# Mutating a nanobody against a Nocardia tetratricopeptide repeat protein

The target is a tetratricopeptide repeat protein from Nocardia, possibly a single domain of it.

Target sequence: MSHQATYVGRPGDAVDLARAAQIAARSAGLPALEAGCHMVEAHGHAARSDARSCGGSLNAAERAFDRDSPVRPTWLAYLDSAYMSAKAGQCFRDLGENDRAAVLARRSLDMSDGFQRGKVFNLCLLASSLIPEDPHEAVRIGTQALELSGTVESRRTRAYLRDVRARLAPYRDIPVVEEFRDRVANVRSV

Starting nanobody, numbered sequentially like the target: EVQLQASGGGLVQAGGSLRLSCAASGSILRVLIWAWYRQSPGKERELVAKSTAGGTYYADSVKGRFTISNDAAKNTVDLQMNSLKPEDTAVYYCNALVLRRDGGDMEVADVWGQGTQVTVSS

Here is the predicted structure of the unmutated complex.
Amino acid sequence: MSHQATYVGRPGDAVDLARAAQIAARSAGLPALEAGCHMVEAHGHAARSDARSCGGSLNAAERAFDRDSPVRPTWLAYLDSAYMSAKAGQCFRDLGENDRAAVLARRSLDMSDGFQRGKVFNLCLLASSLIPEDPHEAVRIGTQALELSGTVESRRTRAYLRDVRARLAPYRDIPVVEEFRDRVANVRSV
Amino acid sequence: EVQLQASGGGLVQAGGSLRLSCAASGSILRVLIWAWYRQSPGKERELVAKSTAGGTYYADSVKGRFTISNDAAKNTVDLQMNSLKPEDTAVYYCNALVLRRDGGDMEVADVWGQGTQVTVSS
């Protein structure tokens, strides 16, 4: 059975695409890229509530990243420890492990500098992770993300904000939550 | 978004040659895998050639006659088709597995070009 034939005939499954990218990254000798591709797979497993497979992919990402060289192509610069922490946090949030997600999001924010779009993602990750325990703090952090997003035009940063808004829906009886949700709903599409 | 644009198709006599080209444009960090597929009327799309950092692959029906090559700096891939046969008549599609970035996130995408007709007459 040809691995290539199966791969060719299938619709774009995020896990399958990530695995193909892992093989390509390994062949290219780019450990940071390989680690990033393992994170894409991990997120695919987390999105399907497959904690065991997600954990395996996170471990594989860590092992690949440990092989990273301090000298690497400029286009890989953003696949750093901060990025890896943020992506792992996203996986744990999607699995419902919000405390661990918040720790990883804070760690990523403490490390990162100068990547405004990445900062919006991290703030939204942190905000959404805090919602069950502290919706007021979640809104405070989400508002920082909203204000920062106004300086960076991106469909993806709007998607991050809309995700936070959706996760706050059960907390609409809190006035600051309702106000924040209205602000996000009124963000203009460009 | 990432778009693939293929060119170089047309009509050629059996035994002749054509060179197909495909260029990727948009928000691309890197193209990881290039591929060419073809589809004849009434048949399923088939892989013709594939290029990765690990090497190249060719369908048995085209080995020795077709050569895939790419230019990472230009984000282009070519398919040199020699000793063409009427059986090579098909719509040819380029395909790429692409890393792209938006919002500080990295994404792996499977992108397809518009087909280009190749017709080989006897």

Every structure and outcome here is a computed prediction, not a laboratory measurement.

## Round 1: A53S

A53S is predicted to be very harmful. In CDR2 of the starting design, our first template, Ala53 rests against the target's helical Ser27 and Ala28. With serine, the nanobody has no reliable placement. Perhaps this close contact cannot accommodate a hydroxyl.

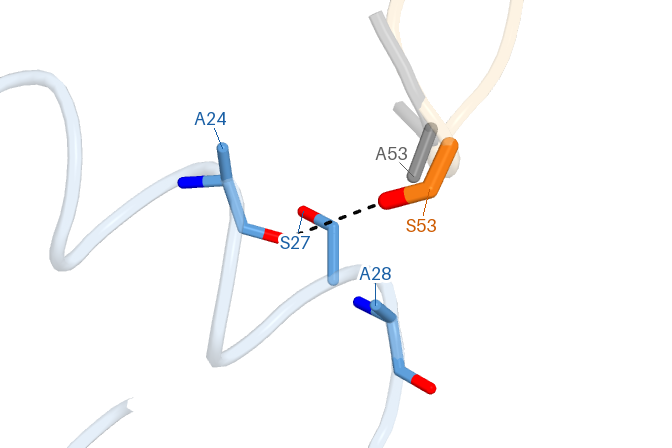
A53S near the target's Ala24, Ser27 and Ala28, with the old side chain gray, the new one orange and target residues blue. Throughout, dashed lines are the polar contacts of just the one model drawn; the description keeps to bonds found in a majority of the models.

## Round 2: G104F

G104F is expected to help, and it enters the template. Gly104 in CDR3 only grazes the target's Tyr78, Tyr83 and Arg117. Phenylalanine nestles among target residues Tyr83, Ala86, Lys87, Gly118 and Phe121, while its backbone hydrogen-bonds to Tyr160. The ring probably fills a largely nonpolar hollow that glycine leaves empty.

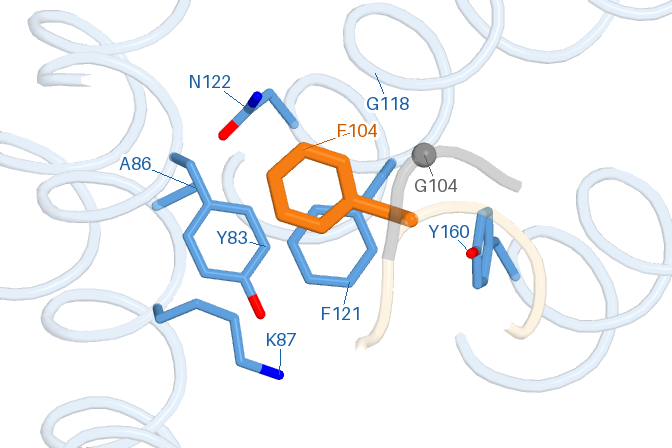
G104F with the target's Tyr83, Ala86, Lys87, Gly118, Phe121 and Tyr160.

## Round 3: L29F

The prediction for L29F is harmless but no better, so the template stands. At this CDR1 position, leucine and phenylalanine both lie against the target's Trp75 and Tyr78, and either hydrophobic side chain seems to suit them. The binder's Leu99 also reaches target Cys37, without evident benefit.

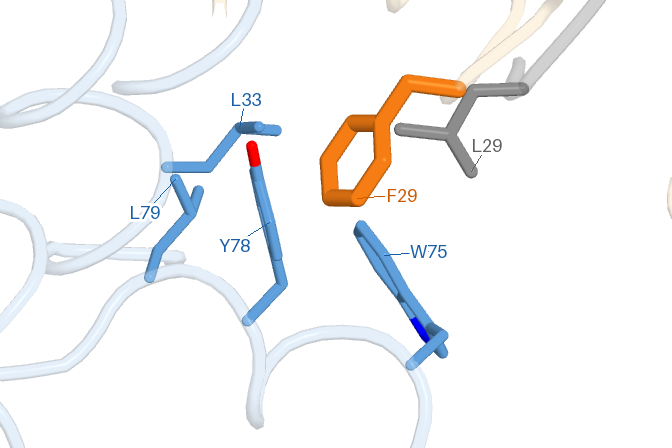
L29F beside the target's Trp75 and Tyr78.

## Round 4: D110L

D110L is predicted to be helpful and is carried forward. Asp110 in CDR3 touches the target's Leu17. Leucine keeps that contact and adds the target's Tyr7 as the nanobody repositions. A hydrocarbon side chain plausibly suits these neighbors better than a carboxylate, which is costly to strip of water.

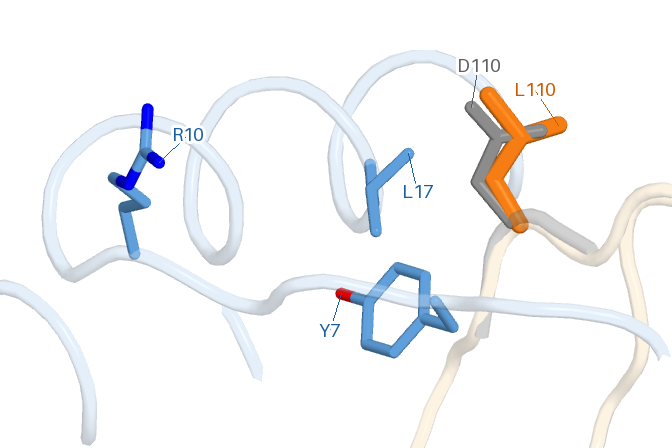
D110L with the target's Tyr7, Arg10 and Leu17.

## Round 5: D105Q

We expect D105Q to hurt badly, and the template keeps aspartate. Asp105 in CDR3 forms a salt bridge with the target's Lys87, whereas the glutamine variant cannot be placed with confidence. Glutamine is polar but neutral, so the lost charge is the likely cause.

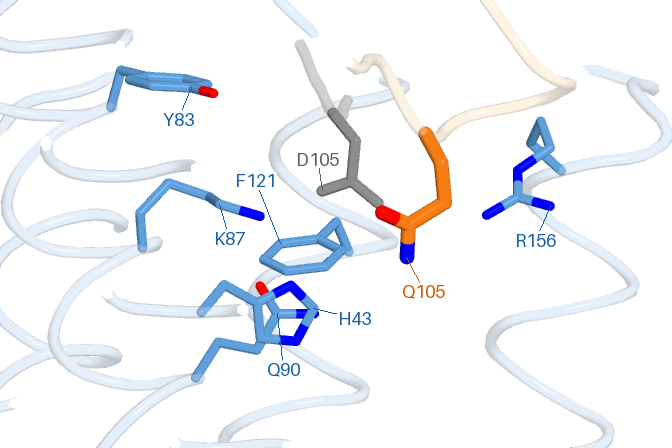
D105Q, with the variant laid onto the earlier design's pose, near the target's Tyr83, Lys87, Gln90 and Arg156.

## Round 6: L29N and I33L

Together, L29N and I33L are predicted to be harmful and are dropped. In CDR1, Leu29 contacts the target's Trp75 and Tyr78, and Ile33 contacts its Ala24. Neither replacement stays in touch with the target. The binder's Leu32 and Leu99 also lose target Ala24 and Leu33, respectively. Lost nonpolar contact may outweigh small gains in CDR3, but we cannot blame either mutation alone.

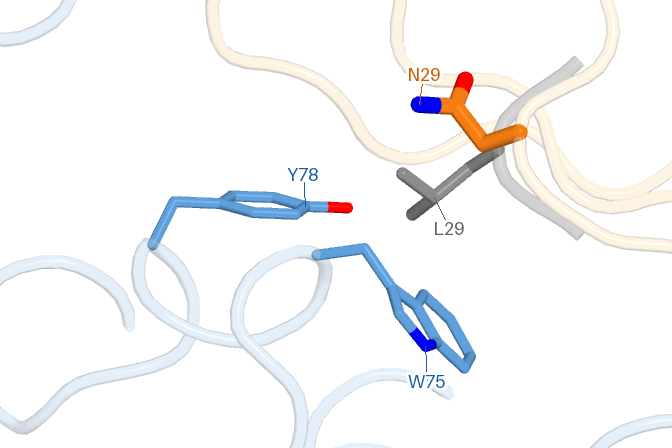
L29N near the target's Trp75 and Tyr78.

## Round 7: L29Y

L29Y is expected to hurt severely, so leucine stays. Tyrosine keeps the target's Trp75 but leaves Tyr78. The nanobody moves, and its Leu32, Leu99 and Met106 lose target Ala24, Leu33 and Gly36, respectively, although Met106 gains Tyr78. Since phenylalanine is tolerated here, the extra hydroxyl is a likelier problem than the ring.

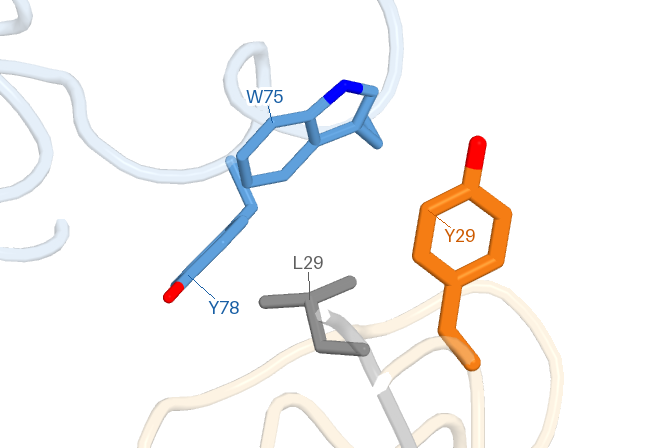
L29Y beside the target's Trp75 and Tyr78.

## Round 8: G103N

G103N is predicted to be harmful and is not kept. Gly103 in CDR3 brushes the target's Arg117, Arg156 and Tyr160. Asparagine presses against all three and hydrogen-bonds to Tyr160, while the binding geometry changes. These added contacts do not explain the outcome. The loop may need a backbone shape that glycine adopts more easily.

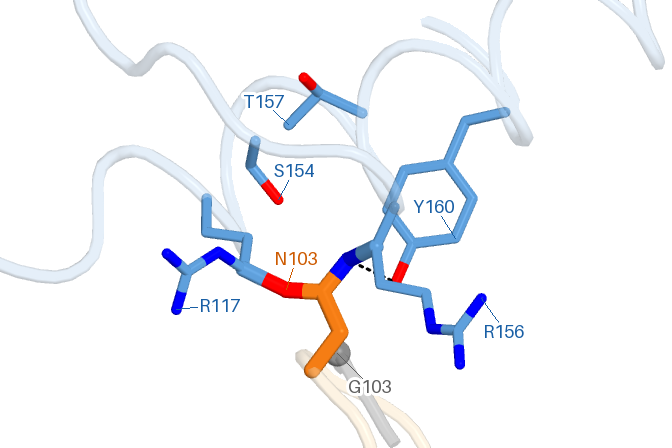
G103N with the target's Arg117, Arg156 and Tyr160.

## Round 9: L32W

For L32W, the prediction is very harmful, leaving the template unchanged. Leu32 in CDR1 lies on the target's helical Ala21 and Ala24. With tryptophan, no convincing complex emerges. Alanines let a partner come close to the helix, and the indole is probably too bulky for the gap.

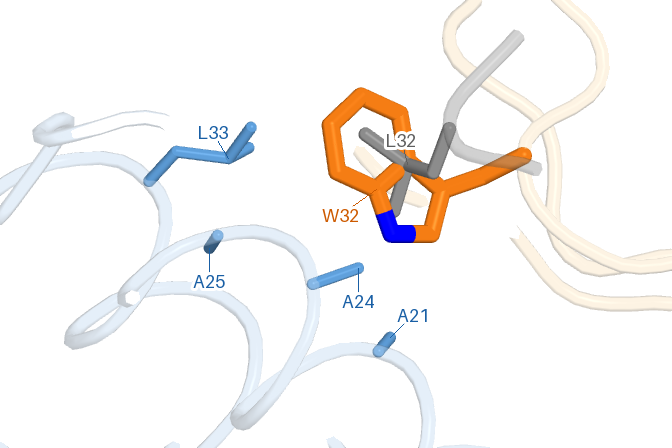
L32W near the target's Ala21, Ala24, Ala25 and Leu33.

## Round 10: L29F and R101M

The combination of L29F and R101M is expected to help, and both join the template. Phe29 keeps the target's Trp75 but gives up Tyr78. In CDR3, Met101 contacts target Tyr78 as arginine did, but without a charge. The nanobody resettles: Leu99 gains target Cys37, and Phe104 gains contact with Tyr160 and a backbone hydrogen bond to Lys87. Meanwhile, Met106 loses target Cys37 and Leu110 loses Leu17.

Methionine may sit more comfortably than arginine near the target's positive residues. However, R101M is never tested alone, and L29F alone was neutral on an earlier template, so the credit belongs to the pair.

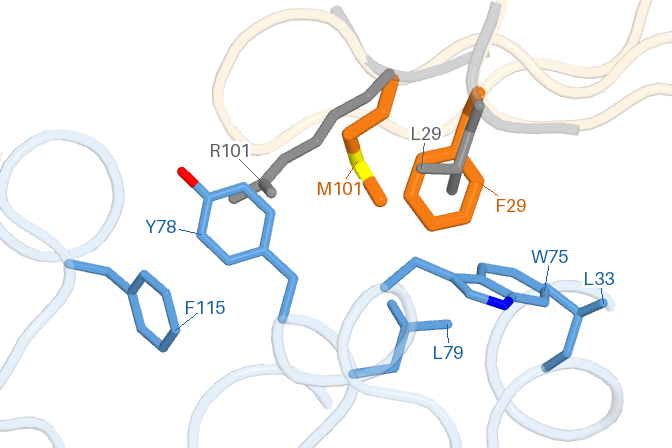
L29F and R101M with the target's Leu33, Trp75, Tyr78 and Leu79.

## Round 11: L97S and A109Y

L97S with A109Y is predicted to be very harmful, and neither CDR3 mutation is retained. Leu97 covers the target's Ala20 and Ala21, while serine makes no lasting contact. Ala109 skims target Leu17, while tyrosine reaches Tyr7. In the altered complex, the binder's Arg100 approaches the like-charged target Arg156, and Phe104 loses its hydrogen bond to Lys87. A new salt bridge from Asp102 to target Arg117 apparently cannot compensate. Either mutation could drive the rearrangement.

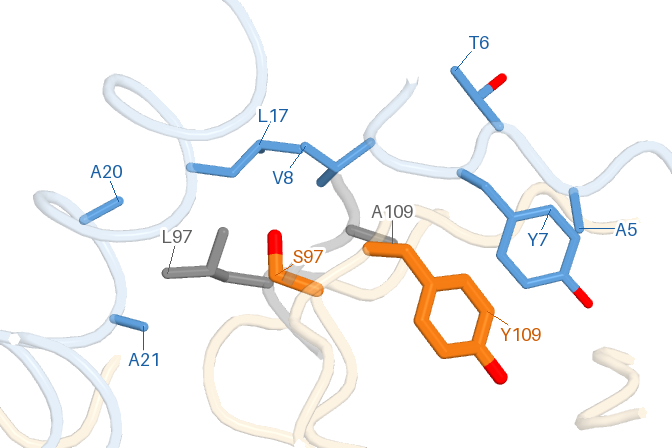
A109Y and L97S with the target's Tyr7, Leu17, Ala20 and Ala21.

## Round 12: L32G

L32G is predicted to be harmless, though with no gain the template keeps leucine. Glycine gives up the target's Ala21 and Ala24 and only grazes Leu17. CDR1 finds other partners: Phe29 and Arg30 leave target Trp75, the former for Ala21 and Leu33 and the latter for Leu17, while Ile33 loses Ala24. The new contacts may offset the old. Position 32 seems to tolerate shrinking better than enlargement.

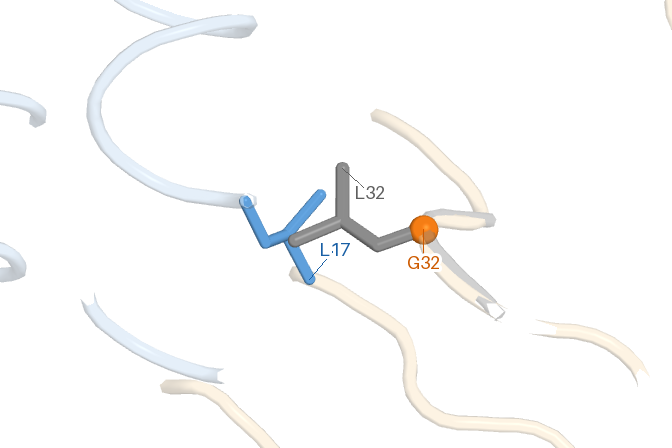
L32G near the target's Leu17, with the old binder laid onto the new pose.

## Round 13: R30F and F104G

R30F and F104G together are expected to hurt and are set aside. In CDR1, Phe30 keeps arginine's contact with the target's Trp75 and adds target Leu33. Gly104 retains the backbone hydrogen bond to target Lys87 but loses Tyr83, Ala86, Gly118, Phe121 and Tyr160. Round 2 suggests that removing this ring is the cost, though the effect of R30F alone is unknown.

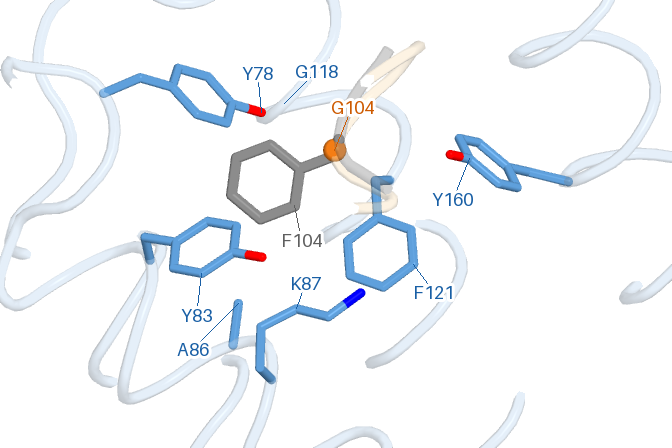
F104G with the target's Tyr83, Ala86, Lys87, Gly118, Phe121 and Tyr160.

## Round 14: I33V and D105L

Pairing I33V with D105L is predicted to be very harmful, so the template stands. Val33 trades the target's Ala24 for Ala20 and Ala21. Asp105 by now forms salt bridges with target Lys87 and Arg156 and hydrogen-bonds to Tyr160, whereas leucine merely brushes Arg117. The nanobody moves, again bringing its Arg100 near target Arg156. Losing the charge fits round 5, but I33V may contribute.

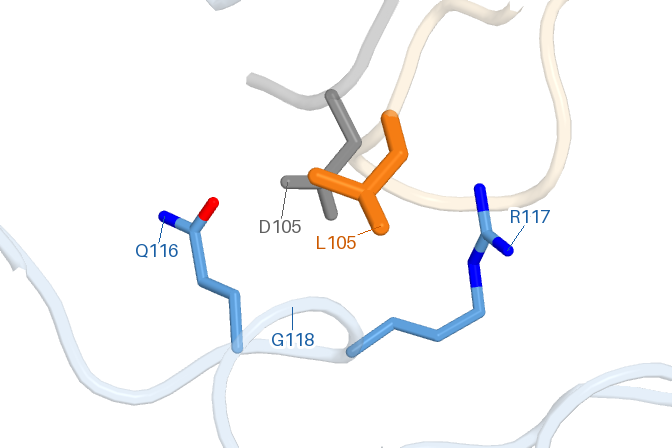
D105L near the target's Gln116, Arg117 and Gly118, with the old binder laid onto the new pose.

## Round 15: D105E

D105E is expected neither to help nor to hurt, and aspartate remains. Glutamate preserves the salt bridge to the target's Lys87. It still touches Arg156 without a salt bridge, and hydrogen-bonds to target Gln90 instead of Tyr160. Beside the glutamine and leucine variants, this suggests that charge matters more than exact length.

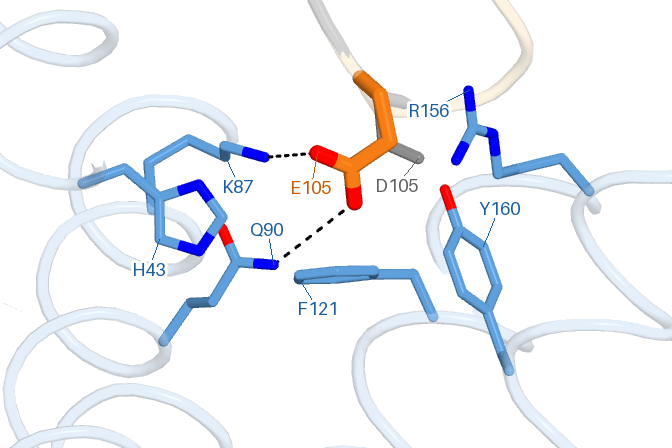
D105E with the target's Lys87, Gln90, Arg156 and Tyr160.

## Round 16: M106F

M106F is predicted to be harmful and is not adopted. Met106 in CDR3 fits against the target's Gly36, Val40 and Leu79. Phenylalanine exchanges Leu79 for Cys37, and the binder's Phe104 loses side-on contact with target Tyr160. A rigid ring may fit this spot less well than flexible methionine.

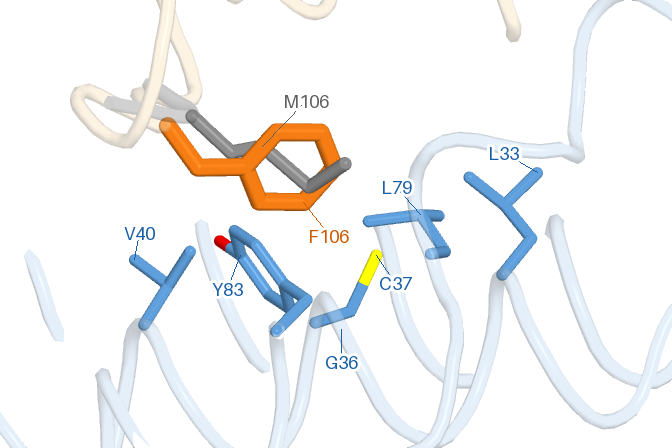
M106F with the target's Gly36, Cys37, Val40 and Leu79.

## What the predictions favor

The best design is the template from round 10, carrying L29F, R101M, G104F and D110L. Its interface is modelled with confidence, and it is predicted to be far better than the start.

Final sequence: EVQLQASGGGLVQAGGSLRLSCAASGSIFRVLIWAWYRQSPGKERELVAKSTAGGTYYADSVKGRFTISNDAAKNTVDLQMNSLKPEDTAVYYCNALVLRMDGFDMEVALVWGQGTQVTVSS

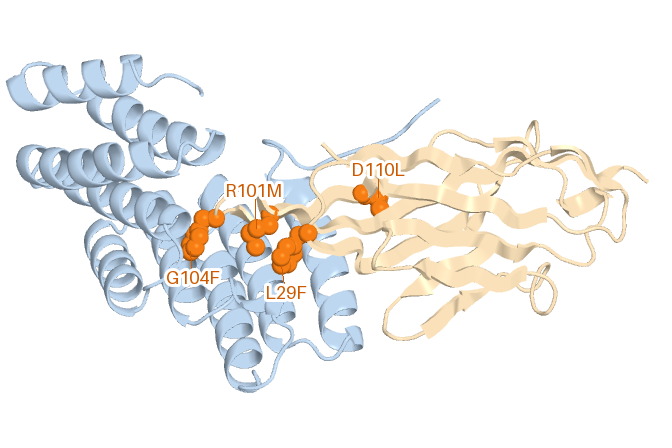
The whole final complex, with the target pale blue, the binder pale orange and side chains that differ from the start as orange spheres.

CDR3 carries most of the modelled interface. The predictions favor phenylalanine at binder position 104, by the target's Tyr83 and Phe121, and an acidic residue at 105, facing its Lys87 and Arg156. They favor glycine at 103 and methionine at 106. Leucine is preferred to aspartate at 110, although its contacts do not persist in the final model.

Elsewhere, the favored contacts are mostly nonpolar. The binder's Leu32, Ile33, Leu97 and Val108 cover the target helix from Leu17 to Ala24, Ala53 meets target Ala28, and Leu99 meets target Leu33 and Cys37. Leucine or phenylalanine at 29 suits target Trp75, with Met101, introduced alongside Phe29, against Tyr78.

The predictions argue against an uncharged residue at 105, a hydroxyl added at 53, tyrosine at 29, tryptophan at 32, asparagine at 103 and phenylalanine at 106. Less certainly, because those mutations come in pairs, they discourage small polar replacements for the leucines at 29 and 97.